The target is a DUF4189 domain-containing protein from an unclassified Bdellovibrio.

Target sequence: MMMRTTFAAFISLATLFITAPSHAQSRGPEDLQRRVYQLESTVYQLSQRLERLEYGAPDQGSRWWICTVKDSTWGTVYQNKAESRLQAAANATNNCIRASMAANCKAQPVCERL

Starting minibinder sequence: MSKETLKIIKEILEKIAGSGAFFLLKEEIKETFKDDPEKSEKLQKRVDDTSNDMIKIYDKIEDILN

Modelled complex:
């Protein structure tokens, strides 16, 4: 029926929420709670759609990843190792932001499977 | 769902993870609810749970595409 248009709007909303500068226009506690709820709903709906896809794709054992982010101003390198590429990437970026600032950590993480 | 659609979703999730979006959202929660630590902790846990679910979704997509 309208799954393609609903899905596209859903992706766009999630992208806007995640990629939009959240600092500039926060309207306080109720707006933040709504943003958390919307994020939960987006991820839940995506999870439900994927649950119906069952392929014979095997679990290929442990998949260790190392991801690296370089601070664009000072050149400091931040790394993280995890069994998920996404987790290693997120953690490497988070390490950069904790030590520096978000503006210096916008480079896409470079990841390598171990 | 088509493999092209799954590849697009995979790429979006990679950009979200590499942007620090969940970490930055948690920092906003800590500041906004600094006077209500119980609610701050609950919201942060909800964000953490959602991040973990997103990681599981990404891993499933990789299994399907590989």
């Amino acid at each position: 029926m309208m799954m393609r248009t609903t899905f596209a709007a859903f992706i766009s909303l999630a992208t806007l929420f995640i990629t939009a500068p959240s600092h500039a226009q926060s309207r306080g506690p109720e707006d933040l709670q709504r943003r958390v709820y919307q994020l939960e709903s987006t991820v839940y709906q995506l999870s439900q759609r994927l649950e119906r896809l069952e392929y014979g794709a095997p679990d290929q054992g442990s998949r260790w990843w190392i991801c690296t982010v370089k601070d664009s101003t000072w050149g400091t390198v931040y790394q993280n190792k995890a069994e998920s590429r996404l987790q290693a990437a997120a953690n490497a970026t988070n390490n950069c932001i904790r030590a520096s600032m978000a503006a210096n950590c916008k480079a896409q993480p470079v990841c390598e499977r171990l | 769902m088509s493999k092209e659609t799954l590849k697009i979703i995979k790429e979006i999730l990679e950009k979200i993870a590499g942007s620090g979006a969940f970490f930055l959202l948690k920092e906003e929660i800590k500041e906004t609810f600094k006077d209500d630590p119980e609610k701050s902790e609950k919201l942060q846990k909800r964000v953490d749970d959602t991040s973990n679910d997103m990681i599981k979704i990404y891993d499933k997509i990789e299994d399907i595409l590989n």

All structures and binding outcomes described here were predicted by computation, and none was measured.

## Design 1: F23L

Introducing F23L was predicted to leave binding to the target about the same. In the binder's second helix, F23 lay against target N94, I97 and R98, and leucine reached the same residues. Elsewhere, binder I8 met target F7, and binder K39 formed a hydrogen bond to target Q33. The aromatic ring appeared dispensable, since a smaller hydrophobic side chain covered the same patch. The starting design remained the current lead.

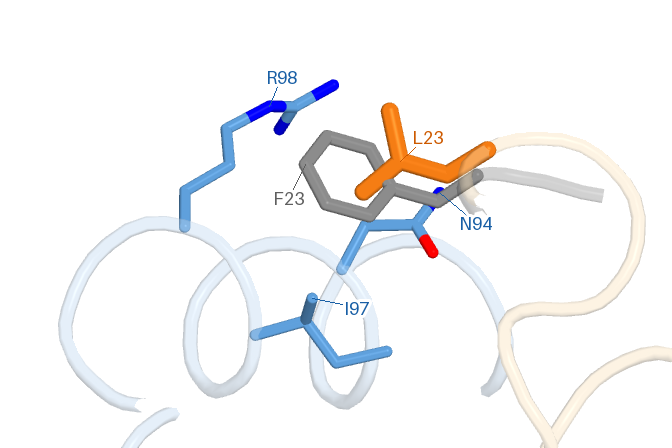
F23L beside target N94, I97 and R98, with the old side chain in gray, the new one in orange and target residues in blue. Dashes in these pictures mark polar contacts in a single prediction; the text counts only contacts that most of the models share.

## Design 2: E28K

Relative to the current lead, the E28K variant sharply reduced predicted binding. E28, in the second helix, had rested on target L32 and formed a salt bridge with target R35. With lysine there, the model could not place the binder reliably. Reversing the charge probably turned an attraction to R35 into a repulsion, and the mutation was dropped.

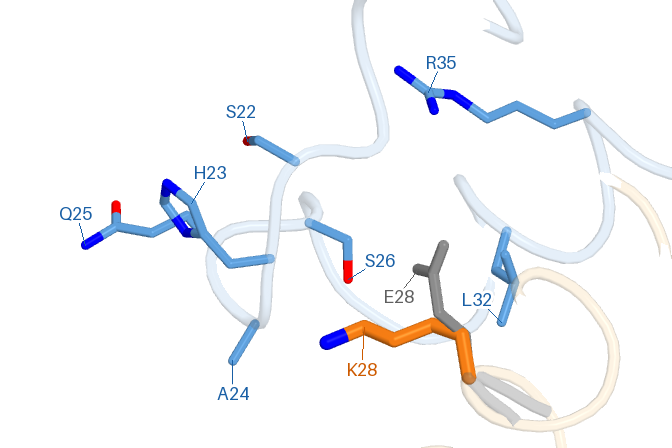
E28K, with target L32, R35 and the stretch from S22 to S26.

## Design 3: A17L/E28S

According to the structural model, A17L/E28S decreased binding. A17, in the first helix, had nestled against target L86 and A90, whereas leucine found no consistent partner. S28 still touched target L32 but could not keep the salt bridge to R35. The backbone hydrogen bond from binder G18 to target T93 also disappeared, as did the contact between binder L24 and target A102. Crowding at position 17, the missing charge at 28, or both could have been responsible. Neither mutation was kept.

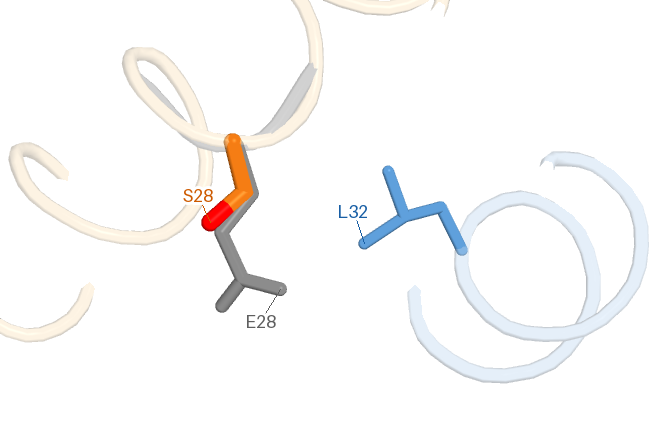
E28S near target L32, with the old binder superimposed on the new pose.

## Design 4: G18I

Introducing G18I was predicted to raise binding. Glycine at this first-helix position had offered a backbone hydrogen bond to target T93. Isoleucine gave that up and packed against P109 in a target loop. Binder M54 also gained a contact with target V43, while binder M1, A17 and L24 lost theirs with target R49, A90 and A102, respectively. Burying nonpolar surface against the proline ring plausibly outweighed these losses. This design became the current lead.

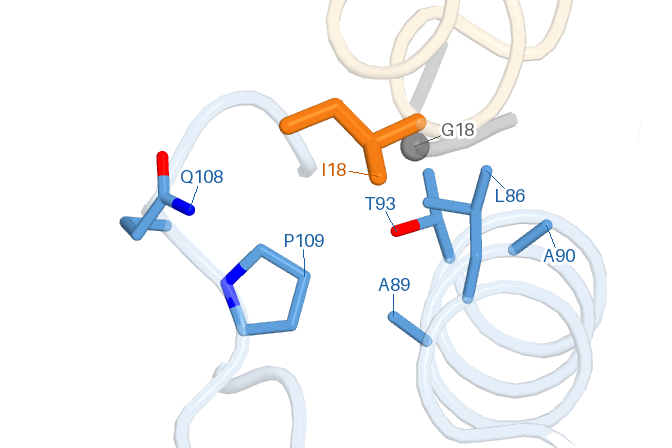
G18I among target L86, A89, A90, T93, Q108 and P109.

## Design 5: I18S/L24N

What I18S/L24N did to predicted binding, relative to the current lead, was reduce it greatly. Yet S18 still touched target P109, and N24 in the second helix grazed target I97 as leucine had. Only binder M54's contact with target V43 vanished, so the contacts alone explained little. Both mutations replaced a hydrophobic side chain with a polar one, which may have buried less nonpolar surface or destabilized the binder. Both were discarded.

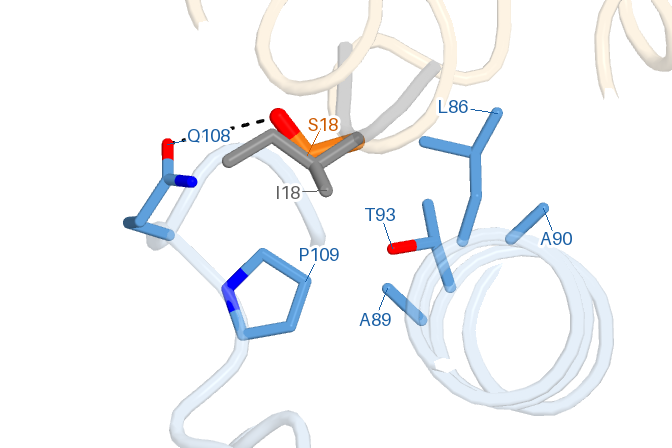
I18S, with target P109 and nearby L86, A89, A90, T93 and Q108.

## Design 6: L25G/I55M

In the structural model, L25G/I55M weakened binding. L25, in the second helix, had lightly brushed target F17, L32, R35, V36 and L39, and glycine retained only a faint contact with F17. In the third helix, M55 added target L86 to isoleucine's contact with Q87. Binder E62 gained a salt bridge to target R85, while binder M54 lost target V43. Glycine may have left a cavity and loosened its helix, though the effects of the two mutations could not be separated. The current lead was unchanged.

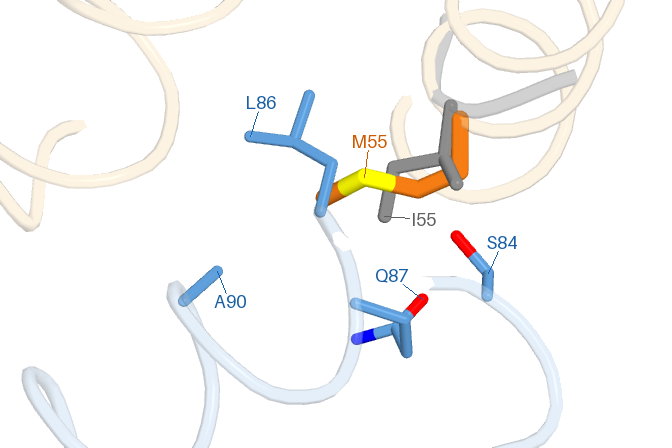
I55M beside target S84, L86, Q87 and A90.

## Design 7: Q44E/R46M

Introducing Q44E/R46M was expected to leave binding essentially intact. Both positions lay in the third helix, where residue 44 had no lasting target contact before or after. R46 had packed against target V36 and E40 and formed a salt bridge with the latter. Methionine lost the bridge but kept the packing and added target Y37, while a few contacts shifted elsewhere. The salt bridge therefore seemed replaceable, perhaps because extra nonpolar contact compensated. The pair was not adopted.

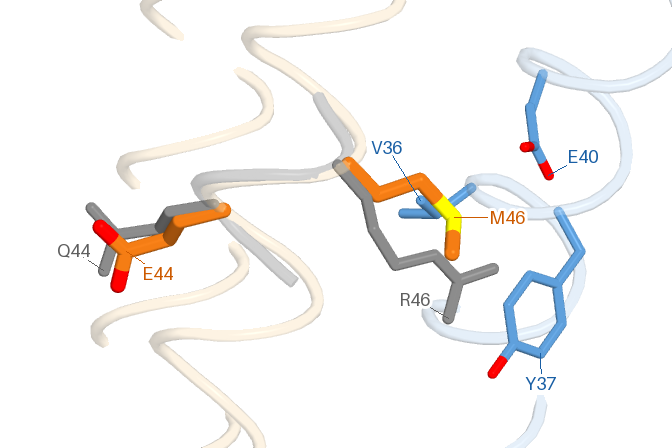
Q44E/R46M, with target V36, Y37 and E40.

## Design 8: M1Y/L13N

Compared with the current lead, M1Y/L13N lowered predicted binding. At the binder's N-terminus, tyrosine reached target M3 and R49 as well as L50, which methionine had already touched. In the first helix, binder L13 had contacted target F10 and L46, but asparagine kept only F10. Binder M54 again lost target V43. A polar amide between hydrophobic partners was a plausible cost, although neither mutation was tested alone. Neither was carried forward.

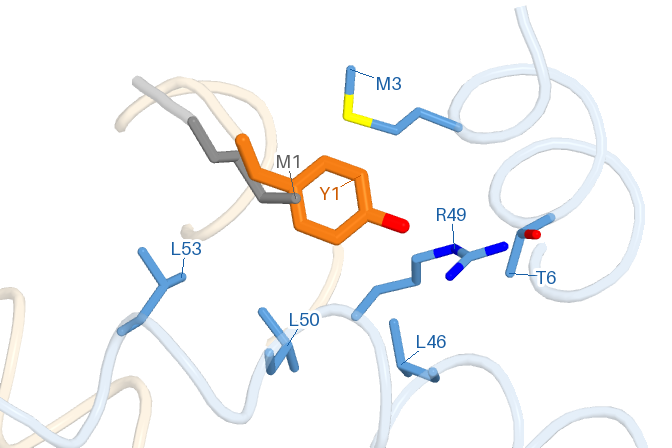
M1Y among target M3, T6, L46, R49, L50 and L53.

## Design 9: F23L/L25F

According to the structural model, F23L/L25F increased binding. Binder L23 preserved the contacts with target N94, I97 and R98. At position 25, phenylalanine settled firmly against target F17, L32, R35, V36 and L39, which leucine had only skimmed. Binder K26 also came near the similarly charged target R98. Since F23L alone had made little difference in the starting design, the gain probably came from the larger ring at position 25 filling a mostly hydrophobic pocket. Both mutations entered the current lead.

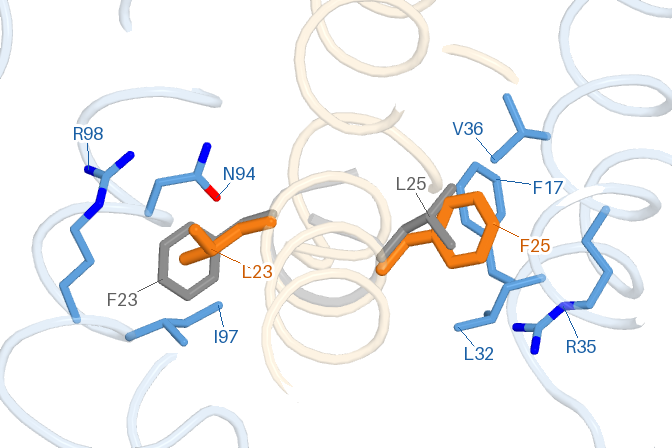
F23L/L25F, with target F17, L32, R35, V36, N94, I97 and R98.

## Design 10: F25D

Introducing F25D was predicted to lower binding severely. Aspartate kept only glancing contacts with target F17 and R35 and no longer reached L32, V36 or L39. Binder L43 also lost target V36, and binder K26 moved away from target R98. This single mutation showed how much depended on position 25. A short, charged side chain presumably left the pocket unfilled and was costly to remove from water. F25 was retained.

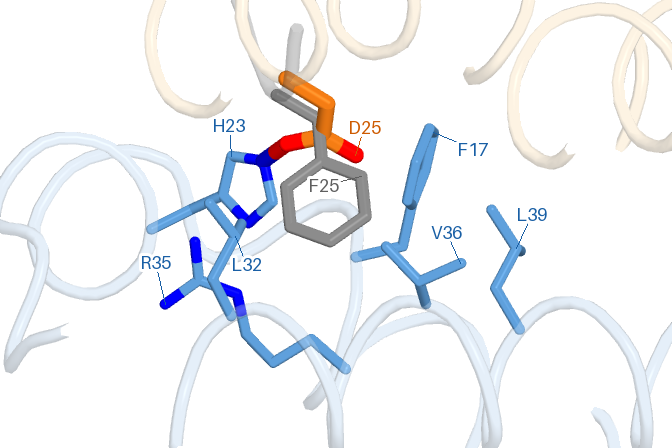
F25D among target F17, H23, L32, R35, V36 and L39.

## Design 11: I12L/K39E

What I12L/K39E did to predicted binding was essentially nothing. In the first helix, L12 leaned on target F10 just as isoleucine had. In the third, E39 formed a hydrogen bond to target Q33, as lysine had. A glutamine amide can both donate and accept hydrogen bonds, which may explain why this charge reversal was tolerated where E28K, facing an arginine, was not. The current lead stood.

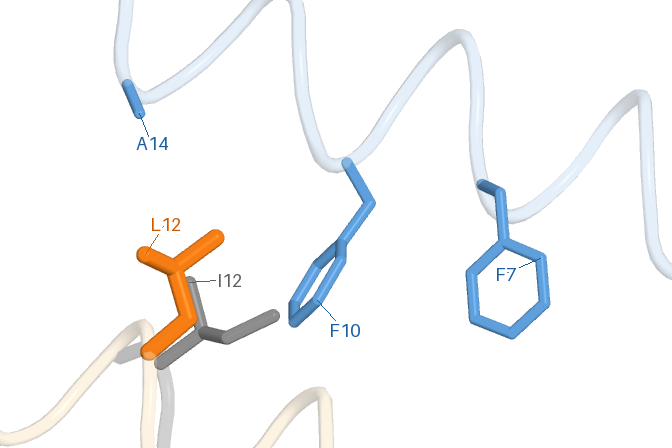
I12L beside target F7, F10 and A14.

## Design 12: I8W/K39N

The structural model indicated that I8W/K39N left binding largely unaffected. In the first helix, I8 had only grazed target F7, whereas tryptophan packed against both F7 and F10. Binder N39 lost the hydrogen bond to target Q33 and found no stable replacement. Either the gain and loss canceled, or neither mattered much. Added aromatic contact was thus no guarantee of improvement, and the pair was set aside.

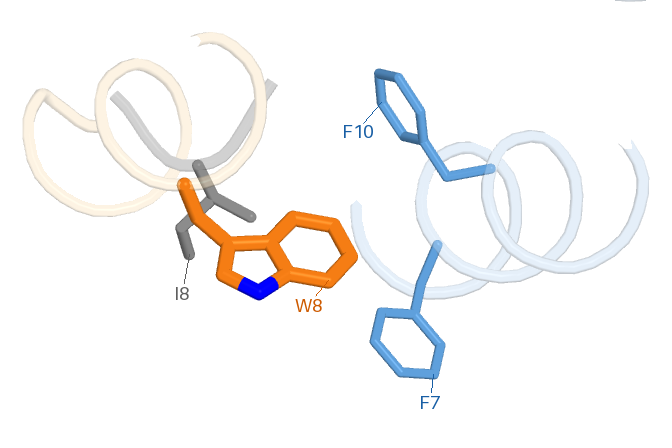
I8W next to target F7 and F10.

## Design 13: I18V/F25D

Introducing I18V/F25D was expected to weaken binding greatly. Binder V18 kept the contacts that isoleucine made in the current lead, with target A89 and P109. This time D25 formed a salt bridge with target R35, but the ring's packing was gone, and binder I16, A21 and F22 all lost touch with target F17. Because F25D alone had also caused a large drop, it was the likely culprit, and an ion pair appeared to be a poor substitute for filling the pocket. Neither mutation was kept.

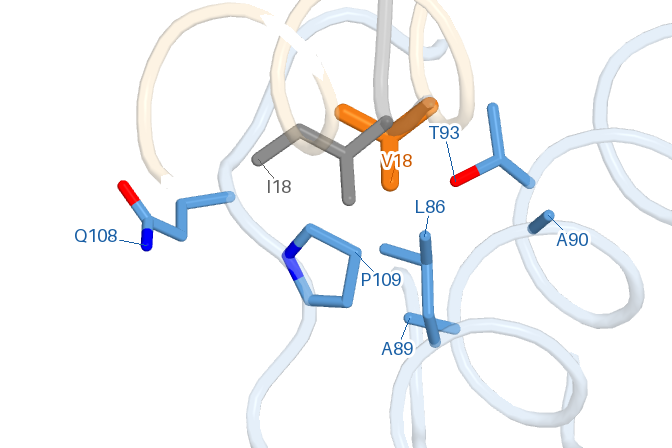
I18V, with target A89 and P109 and nearby L86, A90, T93 and Q108.

## Design 14: E14M/D59Q

Relative to the current lead, E14M/D59Q reduced predicted binding. In the first helix, E14 had formed a salt bridge with target R85 and touched L86. Methionine packed against R85, L86 and A89 but offered no charge. In the third helix, D59's hydrogen bond to target S84 gave way to faint contacts from glutamine with E83 and S84. Binder I9 and F22 also lost target F10 and F17, respectively. The result suggested that this region favored acidic partners, without showing which mattered more. Both mutations were dropped.

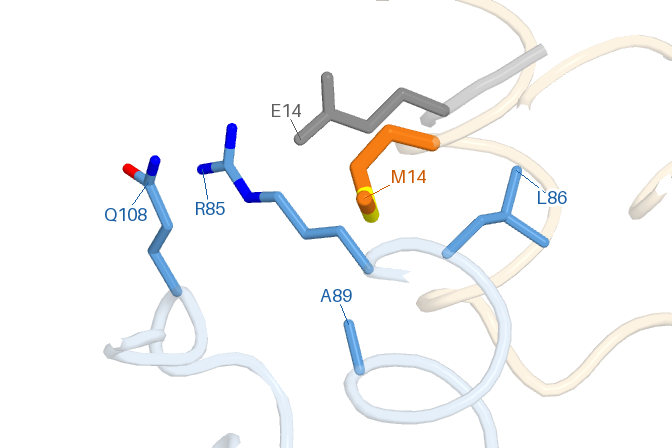
E14M beside target R85, L86, A89 and Q108.

## Design 15: E4N/I64S

According to the structural model, E4N/I64S strengthened binding. Position 4, in the first helix, made no persistent target contact with either side chain. Near the end of the third helix, I64 had brushed target L53 and Y55, and serine brushed L53, E54 and G56. Binder K60 gained a contact with target Y55, while binder I16 and I57 lost target F17 and L50, respectively. These small shifts did not clearly explain the gain, and neither mutation could be credited alone. Both joined the current lead.

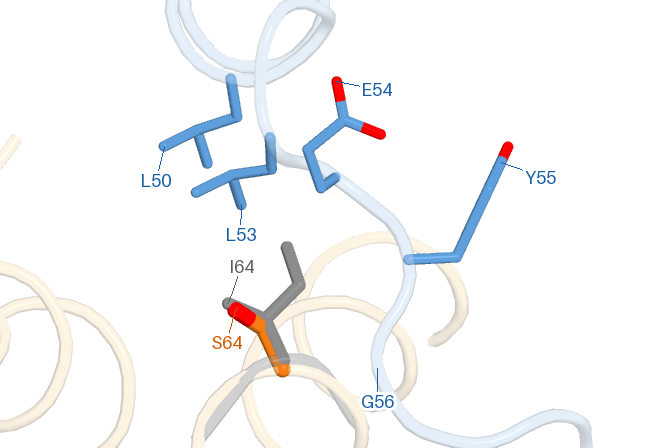
I64S near target L50, L53, E54, Y55 and G56.

## Design 16: I29M/V47T

Introducing I29M/V47T was predicted to leave binding roughly where it was. M29, in the second helix, preserved isoleucine's contact with target L32. In the third helix, threonine touched target V36 more lightly than valine had. Methionine remained hydrophobic and threonine resembled valine in shape, which probably made the pair easy to accommodate. The current lead was retained.

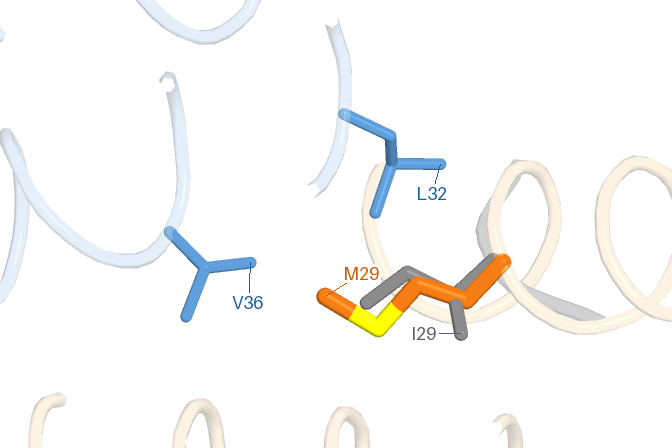
I29M, with target L32 and V36.

## Design 17: F25R

What F25R did to predicted binding, relative to the current lead, was cut it drastically. Phenylalanine had filled the pocket formed by target F17, L32, R35, V36 and L39, and with arginine no dependable binding pose emerged. The new side chain would have brought a positive charge into hydrophobic surroundings next to R35. Together with F25D, this suggested that the site tolerated neither charge. The mutation was rejected.

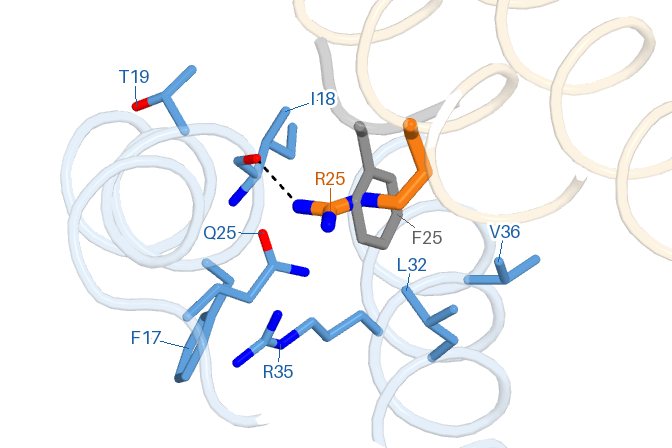
F25R, with target F17, I18, T19, Q25, L32, R35 and V36.

## The final design and the target's preferences

Design 15 was the best overall, carrying E4N/G18I/F23L/L25F/I64S. Its predicted binding was far better than that of the starting design, and its interface was modeled with confidence.

Final sequence: MSKNTLKIIKEILEKIAISGAFLLFKEEIKETFKDDPEKSEKLQKRVDDTSNDMIKIYDKIEDSLN

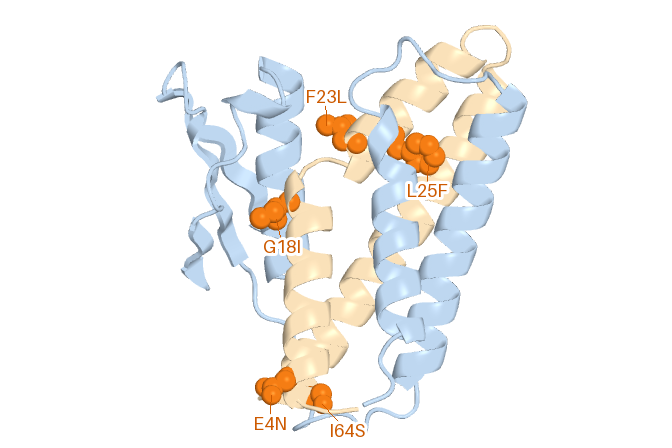
The whole final complex, with the target in pale blue, the binder in pale orange and side chains that differ from the start as orange spheres.

The predictions favored, most clearly, a large hydrophobic side chain at binder position 25, with phenylalanine filling the pocket around target F17, L32, V36 and L39. They also favored an acid at binder position 28 to pair with target R35, and isoleucine over glycine at position 18, against target A89 and P109. Either leucine or phenylalanine served at position 23, beside target I97.

Paired mutations gave less certain support for keeping binder L13 against target F10 and L46, a small A17 against target L86, and the acidic E14 and D59 facing target R85 and S84. Binder positions 8, 12, 29, 39, 44, 46 and 47 tolerated the substitutions tried.

Above all, the predictions argued against either charge at position 25 and a positive charge at 28. More tentatively, they disfavored glycine at 25 and polar replacements for the hydrophobic residues at 13, 18 and 24.